The target is the ribosomal processing cysteine protease Prp from Eubacteriales.

Target sequence: MIQITIYKKPDNQYKGFQVIGHADSVEEGADLVCCSVSVLTINLVNSLDTFTDDEFEVTEQEELGLVQVTFKNPLSDKALLLMDSFDLGVHSIEEQYDIWLKVITREV

Starting binder sequence: SAPRAFGAILEMAGAKIKRIRETEDKDEKRRVLLQFRADLRAELRRVENDPELQGDPATYESSKDFLRFLIDWVEPQLQ

Predicted structure:
């Protein structure tokens, strides 16, 4: 199972997100979800780095399937749009593949 | 500091998962899983009682989410 937690402030600004876990390789749907989440996550991080000046930290751990992003400051309009797009994308995957992906929003 | 402490937990958890996956003996795998669960539960209690982390809600919640996920990964393997 893959778990995605999105950390929001009360004003709907993002503080970060955490992607953790691996799709189990014995199930075909799990591989598809794993690849889909990986592409969305990689594209988001690259887009933040390429199109915005927002400061963020990336923490990774291969064995855990961990990618964690922490934003240092309130997001620019561009970074907000990118995060809203990521939020939409992962919820859309969960809607069809909820046995392999759980998406959680936490207020922080 | 929160980033340094989190890094150490990540390395320990990564090493434990690798060991569990590489262990073929069922009795030894079970012993490693039991120790991992105990270590994760102890770390979750430590995080829950850390006032410095409680003052940083994003780090506090993400640390707890990470530890709870790993506990939930271990539990079915002990059934």
């Amino acid at each position: 199972m893959i778990q995605i937690t999105i950390y929001k402030k009360p004003d709907n600004q993002y503080k970060g997100f955490q992607v953790i876990g691996h799709a189990d390789s014995v199930e075909e749907g799990a591989d598809l979800v794993c690849c889909s989440v990986s592409v969305l996550t990689i594209n988001l991080v690259n887009s933040l780095d390429t199109f915005t000046d927002d400061e963020f930290e990336v923490t990774e751990q291969e064995e855990l399937g961990l990618v964690q992003v922490t934003f240092k400051n309130p997001l620019s309009d561009k970074a907000l749009l990118l995060m809203d797009s990521f939020d939409l994308g992962v919820h859309s995957i969960e809607e069809q593949y909820d046995i392999w992906l759980k998406v959680i929003t936490r207020e922080v | 500091s929160a980033p340094r402490a989190f890094g150490a937990i990540l390395e320990m958890a990564g090493a434990k998962i690798k060991r569990i996956r590489e262990t073929e003996d069922k009795d030894e795998k079970r012993r490693v899983l039991l120790q991992f669960r105990a270590d994760l539960r102890a770390e979750l209690r430590r995080v829950e009682n850390d006032p410095e982390l409680q003052g940083d809600p994003a780090t506090y919640e993400s640390s707890k989410d990470f530890l709870r996920f790993l506990i939930d990964w271990v539990e079915p393997q002990l059934q």

All structures and effects on binding described here are computed predictions, not measurements.

## Candidate 1

Does a binder with leucine in place of Lys64 and asparagine in place of Asp65 bind better than the starting design?

Prediction: No, modelled binding is far weaker. Asp65 forms a hydrogen bond to the target's Tyr7 and a salt bridge with its Arg106. Neutral asparagine trades these for hydrogen bonds to target Gln3, Thr5 and Gln18. The lost charge pair is a plausible cause, though position 64, which has no steady target contact, may also contribute. The starting sequence remains the working design.

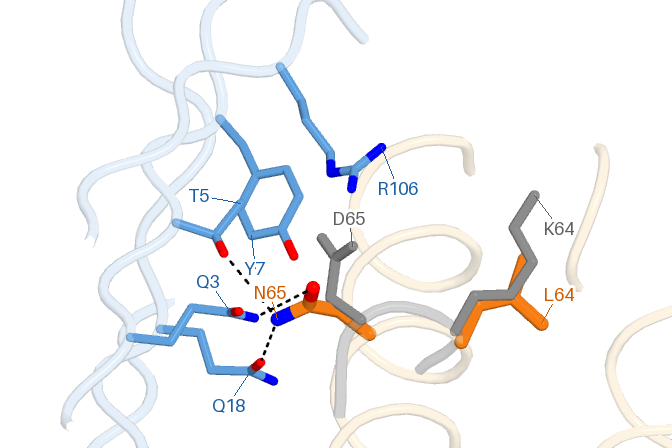
Leucine in place of Lys64 and asparagine in place of Asp65, with old side chains gray, new ones orange, and target residues, including Tyr7 and Arg106, blue. Throughout, dashed lines are the polar contacts of just the one model drawn; the text follows the consensus of the predictions, so the two can differ.

## Candidate 2

Does histidine in place of Asp65 damage the interface?

Prediction: Yes, binding likely suffers greatly. Histidine is bulkier than aspartate and lacks the negative charge that pairs with target Arg106. The variant cannot be placed on the target with confidence, so its new contacts are unknown.

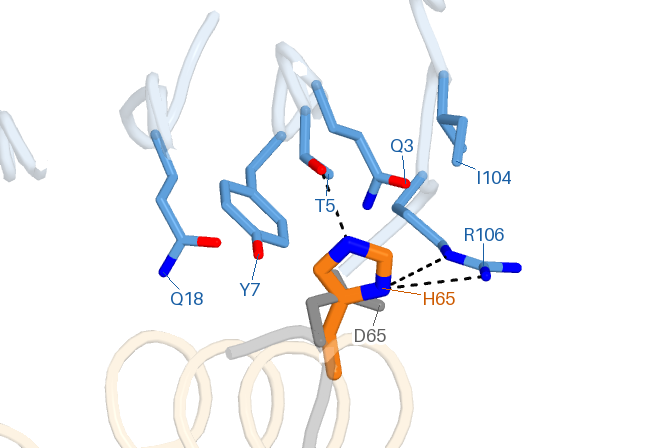
Histidine in place of Asp65, near target Tyr7, Gln18 and Arg106.

## Candidate 3

Would lysine in place of Arg21 give a better binder?

Prediction: No, an equivalent binder is expected. Arginine makes a salt bridge with target Glu63 and a hydrogen bond to its backbone, whereas lysine only grazes that residue. These interactions seem to add little, and the working design is unchanged.

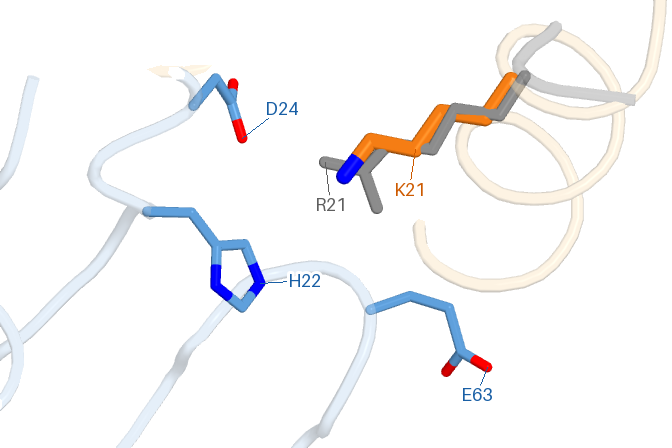
Lysine in place of Arg21, with target His22, Asp24 and Glu63.

## Candidate 4

Do alanine in place of Gly14 and phenylalanine in place of Leu40 enhance binding?

Prediction: No, computed binding is about the same. Alanine's methyl group rests against target Gln61, which glycine hardly reaches, while position 40 makes no consistent target contact. Elsewhere, binder Pro57 and Leu70 lose their packing against target Val108 and Leu64, respectively. Gains and losses may cancel, and neither substitution is kept.

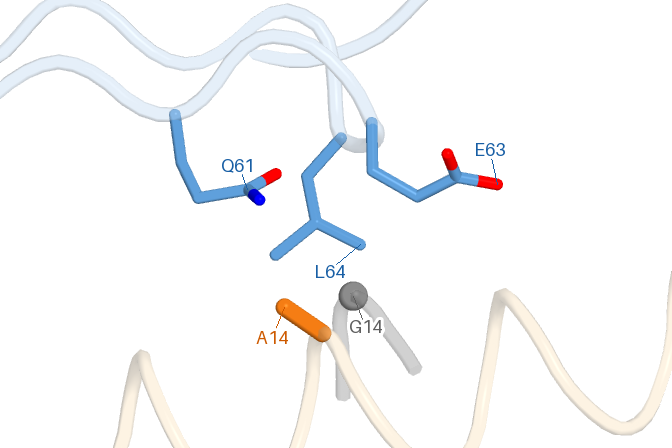
Alanine in place of Gly14, beside target Gln61, Glu63 and Leu64.

## Candidate 5

Is the interface harmed by leucine in place of Ala58?

Prediction: No, binding likely benefits. Alanine touches only Lys15 on the target, while leucine also reaches Tyr7 and Thr70. Covering more of these strand residues with a nonpolar side chain probably outweighs the lost contact between binder Glu61 and target Tyr7. Leu58 joins the working design.

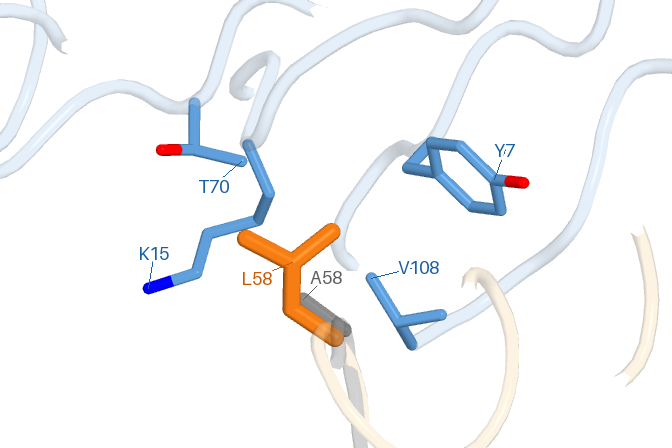
Leucine in place of Ala58, with target Tyr7, Lys15 and Thr70.

## Candidate 6

Would methionine in place of Phe69 improve on the working design?

Prediction: No, a worse binder is expected. The phenylalanine ring lies against target Gln3, Ile20 and Gly21. Methionine loses the Gly21 contact, and binder Ser62 loses its hydrogen bond to target Gln68. A flat, rigid ring may cover this patch better than a flexible chain.

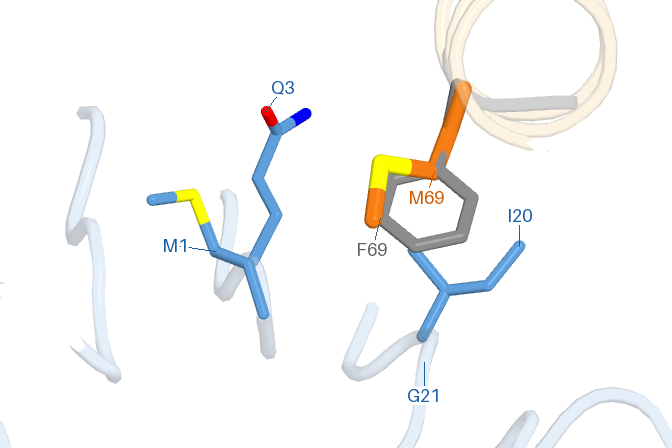
Methionine in place of Phe69, near target Gln3, Ile20 and Gly21.

## Candidate 7

Does tyrosine in place of Gly14 strengthen binding?

Prediction: No, it reduces modelled binding. Tyrosine makes fuller contact than glycine with target Gln61 and Glu63, but binder Ala13 and Leu70 both come away from target Leu64. The large ring may shift how the binder's first helix sits on the target.

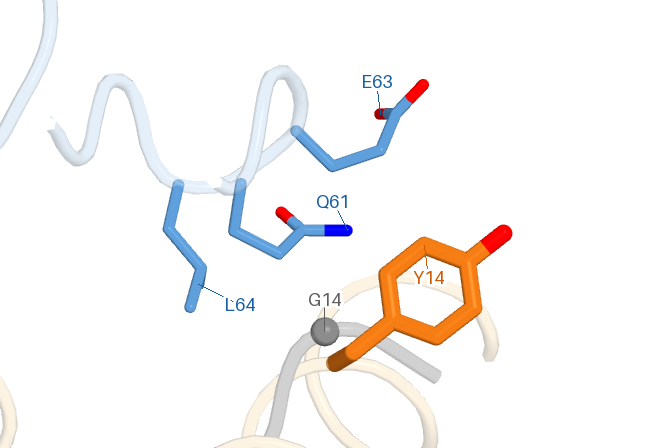
Tyrosine in place of Gly14, with target Gln61, Glu63 and Leu64.

## Candidate 8

Do aspartate in place of Gly14 and serine in place of Phe69 damage the interface?

Prediction: Yes, binding likely suffers. Aspartate gains a hydrogen bond to target Gln61, but serine keeps only target Ile20 among the ring's former partners. Binder Leu10, Ala13 and Arg21 also lose interactions. Removing the ring is a reasonable suspect, given the methionine result, but the two substitutions cannot be separated here.

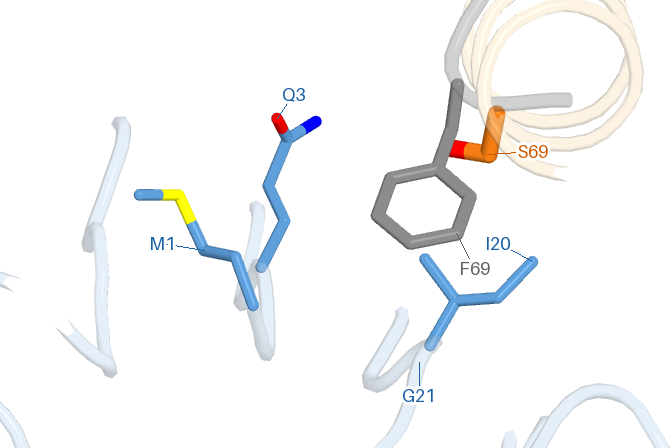
Serine in place of Phe69, beside target Gln3, Ile20 and Gly21.

## Candidate 9

Would ordering the design with glycine in place of Asp65 yield a better binder?

Prediction: No, the binder is expected to be worse. Without a side chain, position 65 gives up target Tyr7 and Arg106 and only brushes Gln3 and Gln18. Glycine also tends to destabilize helices, which may add to the cost at this helical position.

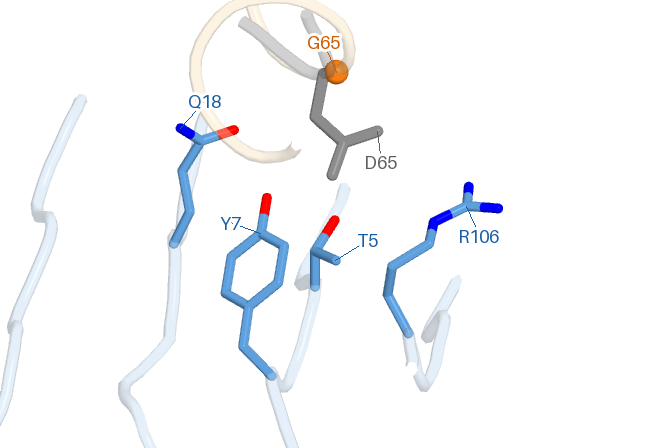
Glycine in place of Asp65, with target Tyr7, Gln18 and Arg106.

## Candidate 10

Does glutamate in place of Leu58 enhance binding?

Prediction: No, computed binding is essentially unaltered. Glutamate preserves the contacts with target Tyr7, Lys15 and Thr70 and adds a hydrogen bond to Thr70. Its methylene groups may stand in for leucine, suggesting that reach matters more here than being wholly nonpolar. The working design keeps leucine.

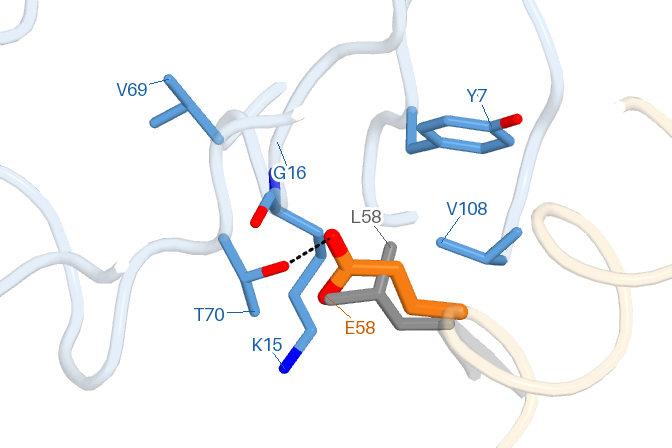
Glutamate in place of Leu58, near target Tyr7, Lys15 and Thr70.

## Candidate 11

Would lysine in place of Ala5 and threonine in place of Phe36 hurt the interface?

Prediction: No, together they likely benefit binding. Neither position touches the target consistently, before or after, and binder Ala13 loses its contact with target Leu64. The contacts do not explain the gain, and neither substitution can be credited alone. Both enter the working design.

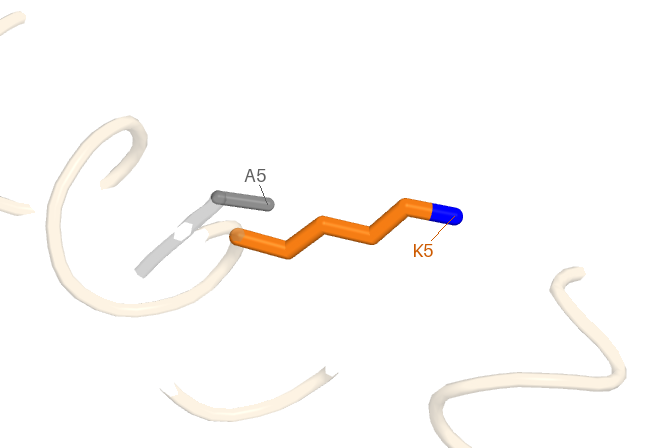
Lysine in place of Ala5, with no target residue near enough to be drawn.

## Candidate 12

In this working design, would lysine in place of Arg21 give a better binder?

Prediction: No, the modelled binder is equivalent. Arginine here forms salt bridges with target Asp24 and Glu63. Lysine loses both but keeps the hydrogen bond to the Glu63 backbone. As in candidate 3, the salt bridges appear dispensable, perhaps because water competes for these charges. Arg21 stays.

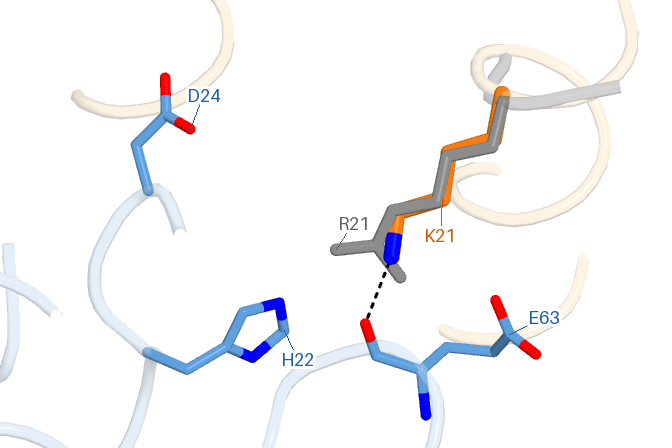
Lysine in place of Arg21, beside target His22, Asp24 and Glu63.

## Candidate 13

Does aspartate in place of Leu58 improve binding?

Prediction: No, predicted binding falls sharply. Aspartate makes a salt bridge with target Lys15 but no longer reaches Tyr7 or Thr70. Nearby, binder Pro57 and Glu61 lose packing against target Val108 and Arg106, respectively. Since glutamate is tolerated, the trouble is probably a short side chain that brings in charge without covering the patch.

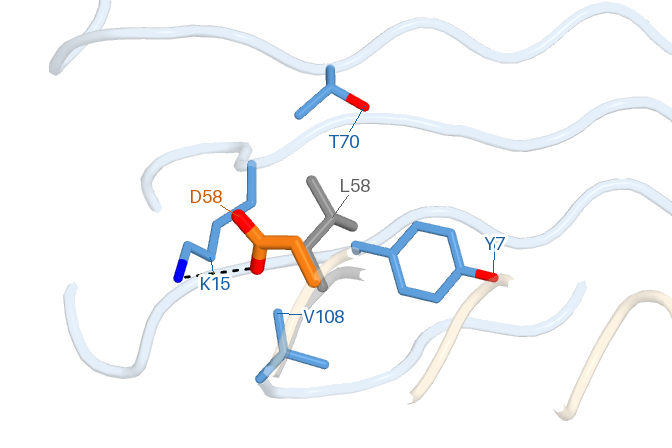
Aspartate in place of Leu58, with target Tyr7, Lys15, Thr70 and Val108.

## Candidate 14

Do proline in place of Gly14 and phenylalanine in place of Asp65 damage the interface?

Prediction: Yes, binding likely suffers severely. No reliable bound arrangement emerges, so the explanation rests on general chemistry. Proline can disrupt the binder's first helix, and phenylalanine cannot reproduce aspartate's polar interactions with target Tyr7 and Arg106. Either or both could be responsible.

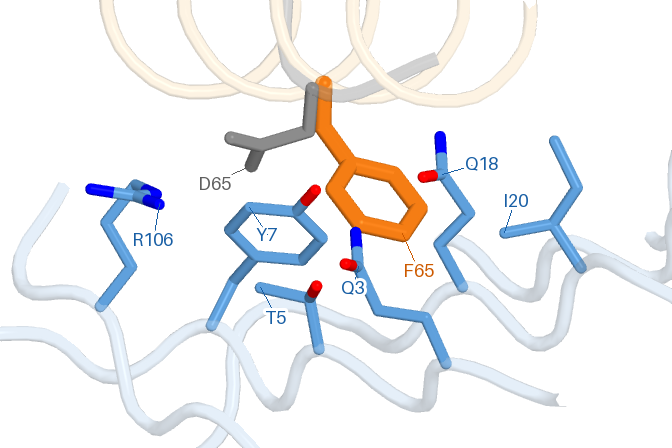
Phenylalanine in place of Asp65, laid onto the working design's pose near target Tyr7, Gln18 and Arg106.

## Candidate 15

Would leucine in place of Gly14 make a better binder?

Prediction: No, a comparable one is expected. Leucine fits against target Gln61, Glu63 and Leu64, where glycine makes little contact. Binder Lys18 takes over the Glu63 salt bridge from Arg21, and binder Leu70 leaves target Leu64. The added bulk seems to redistribute contacts without net benefit, so glycine stays.

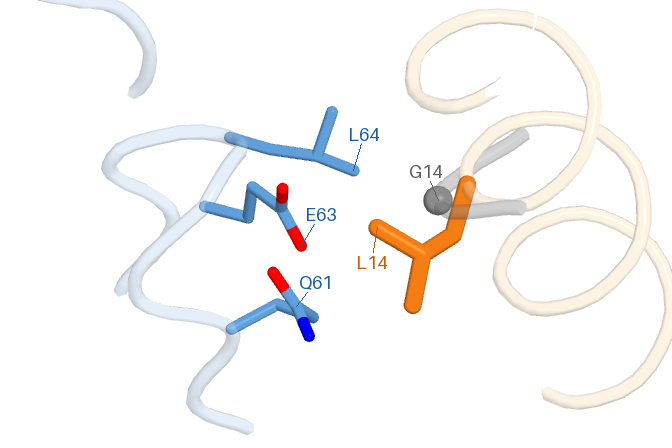
Leucine in place of Gly14, near target Gln61, Glu63 and Leu64.

## Candidate 16

Does asparagine in place of Phe6 enhance binding?

Prediction: No, modelled binding hardly changes. Packing against target Gln68 gives way to a hydrogen bond with it, while binder Ser62 loses its hydrogen bonds to target Gln18 and Gln68. This polar part of the target apparently accepts either a ring or an amide. The working design retains Phe6.

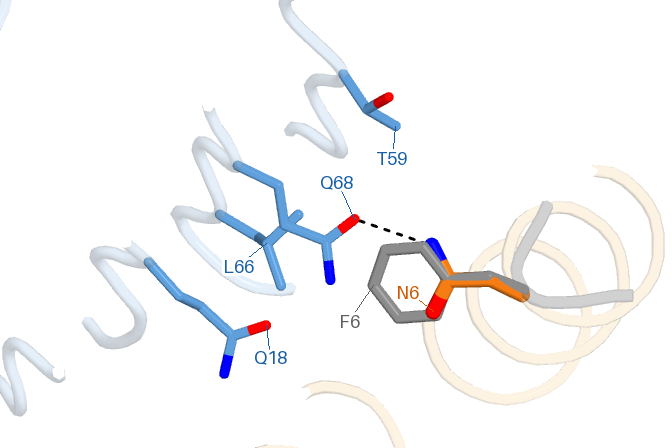
Asparagine in place of Phe6, with target Gln18, Thr59, Leu66 and Gln68.

## Candidate 17

Is the interface damaged by glutamine in place of Asp65?

Prediction: Yes, binding likely suffers badly. Glutamine still forms a hydrogen bond to target Arg106, but the salt bridge and the bond to target Tyr7 are gone. Binder Glu61 also stops packing against Arg106. Polarity alone seems insufficient at a site suited to aspartate's charge and short reach.

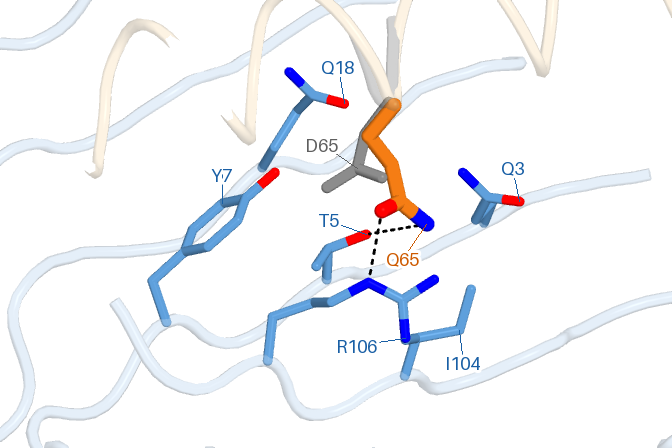
Glutamine in place of Asp65, beside target Tyr7, Gln18 and Arg106.

## Candidate 18

Would ordering leucine in place of Arg21 together with tyrosine in place of Phe69 give a better binder?

Prediction: No, an equivalent binder is expected. Leucine abandons arginine's interactions with target Asp24 and Glu63. Tyrosine keeps the ring's contacts with target Gln3, Ile20 and Gly21, reaches Leu64, and forms a hydrogen bond to the backbone of target Met1. Both substitutions may be neutral, or they may offset each other. Neither is carried forward.

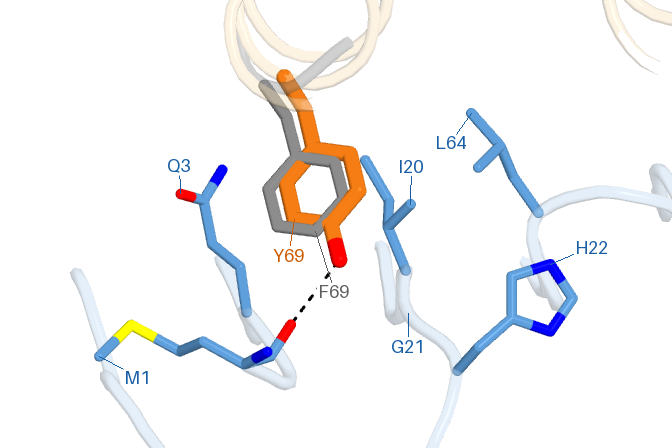
Tyrosine in place of Phe69, with target Met1, Gln3, Ile20, Gly21 and Leu64.

## Candidate 19

Does alanine in place of Phe66 enhance binding?

Prediction: Yes, it enhances computed binding. Phenylalanine presses against target Ile20, Leu64 and Leu66, whereas alanine only skims the surface. With the ring gone, binder Leu70 reaches target Ile20 and binder Ala13 regains target Leu64, although binder Arg21 loses its salt bridge with target Glu63. Less bulk may let the neighbouring side chains settle more favorably. Ala66 joins the working design.

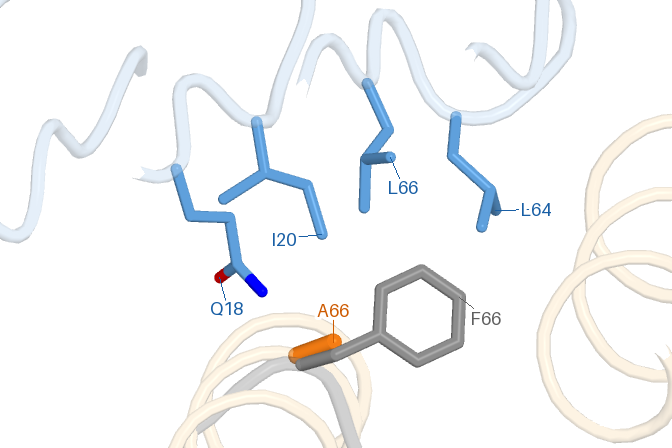
Alanine in place of Phe66, near target Gln18, Ile20, Leu64 and Leu66.

## The resulting design

Candidate 19 is the best overall, with lysine in place of Ala5, threonine in place of Phe36, leucine in place of Ala58 and alanine in place of Phe66. It is predicted to bind far better than the starting design, and its interface is modelled with confidence.

Final binder sequence: SAPRKFGAILEMAGAKIKRIRETEDKDEKRRVLLQTRADLRAELRRVENDPELQGDPLTYESSKDALRFLIDWVEPQLQ

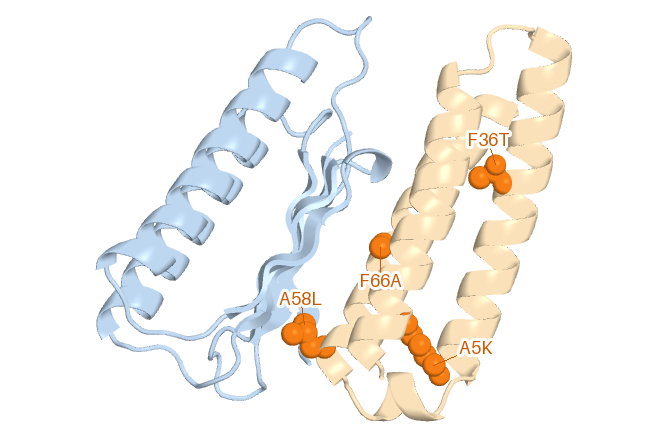
The whole final complex, with the target pale blue, the binder pale orange, and side chains that differ from the start as orange spheres.

## What this target wants from a binder

The predictions most clearly favor aspartate at binder position 65, facing target Tyr7 and Arg106. Every candidate that replaces it fares worse. At position 58, they favor a side chain long enough to span target Tyr7, Lys15 and Thr70, such as leucine or glutamate. At position 69, they favor an aromatic ring over target Gln3, Ile20 and Gly21, with tyrosine tested only alongside another substitution.

Alanine is preferred to phenylalanine at binder position 66, while the nonpolar Leu10, Ala13, Ile17 and Leu70 cover target Ile20, Leu64 and Leu66. Binder Lys5 and Thr36 are favored as a pair, for reasons the contacts leave open. Positions 6 and 21 appear more forgiving, and position 14 accepts glycine, leucine and probably alanine.

The predictions argue against removing the charge at binder position 65, placing aspartate at 58 or tyrosine at 14, and giving up the ring at 69.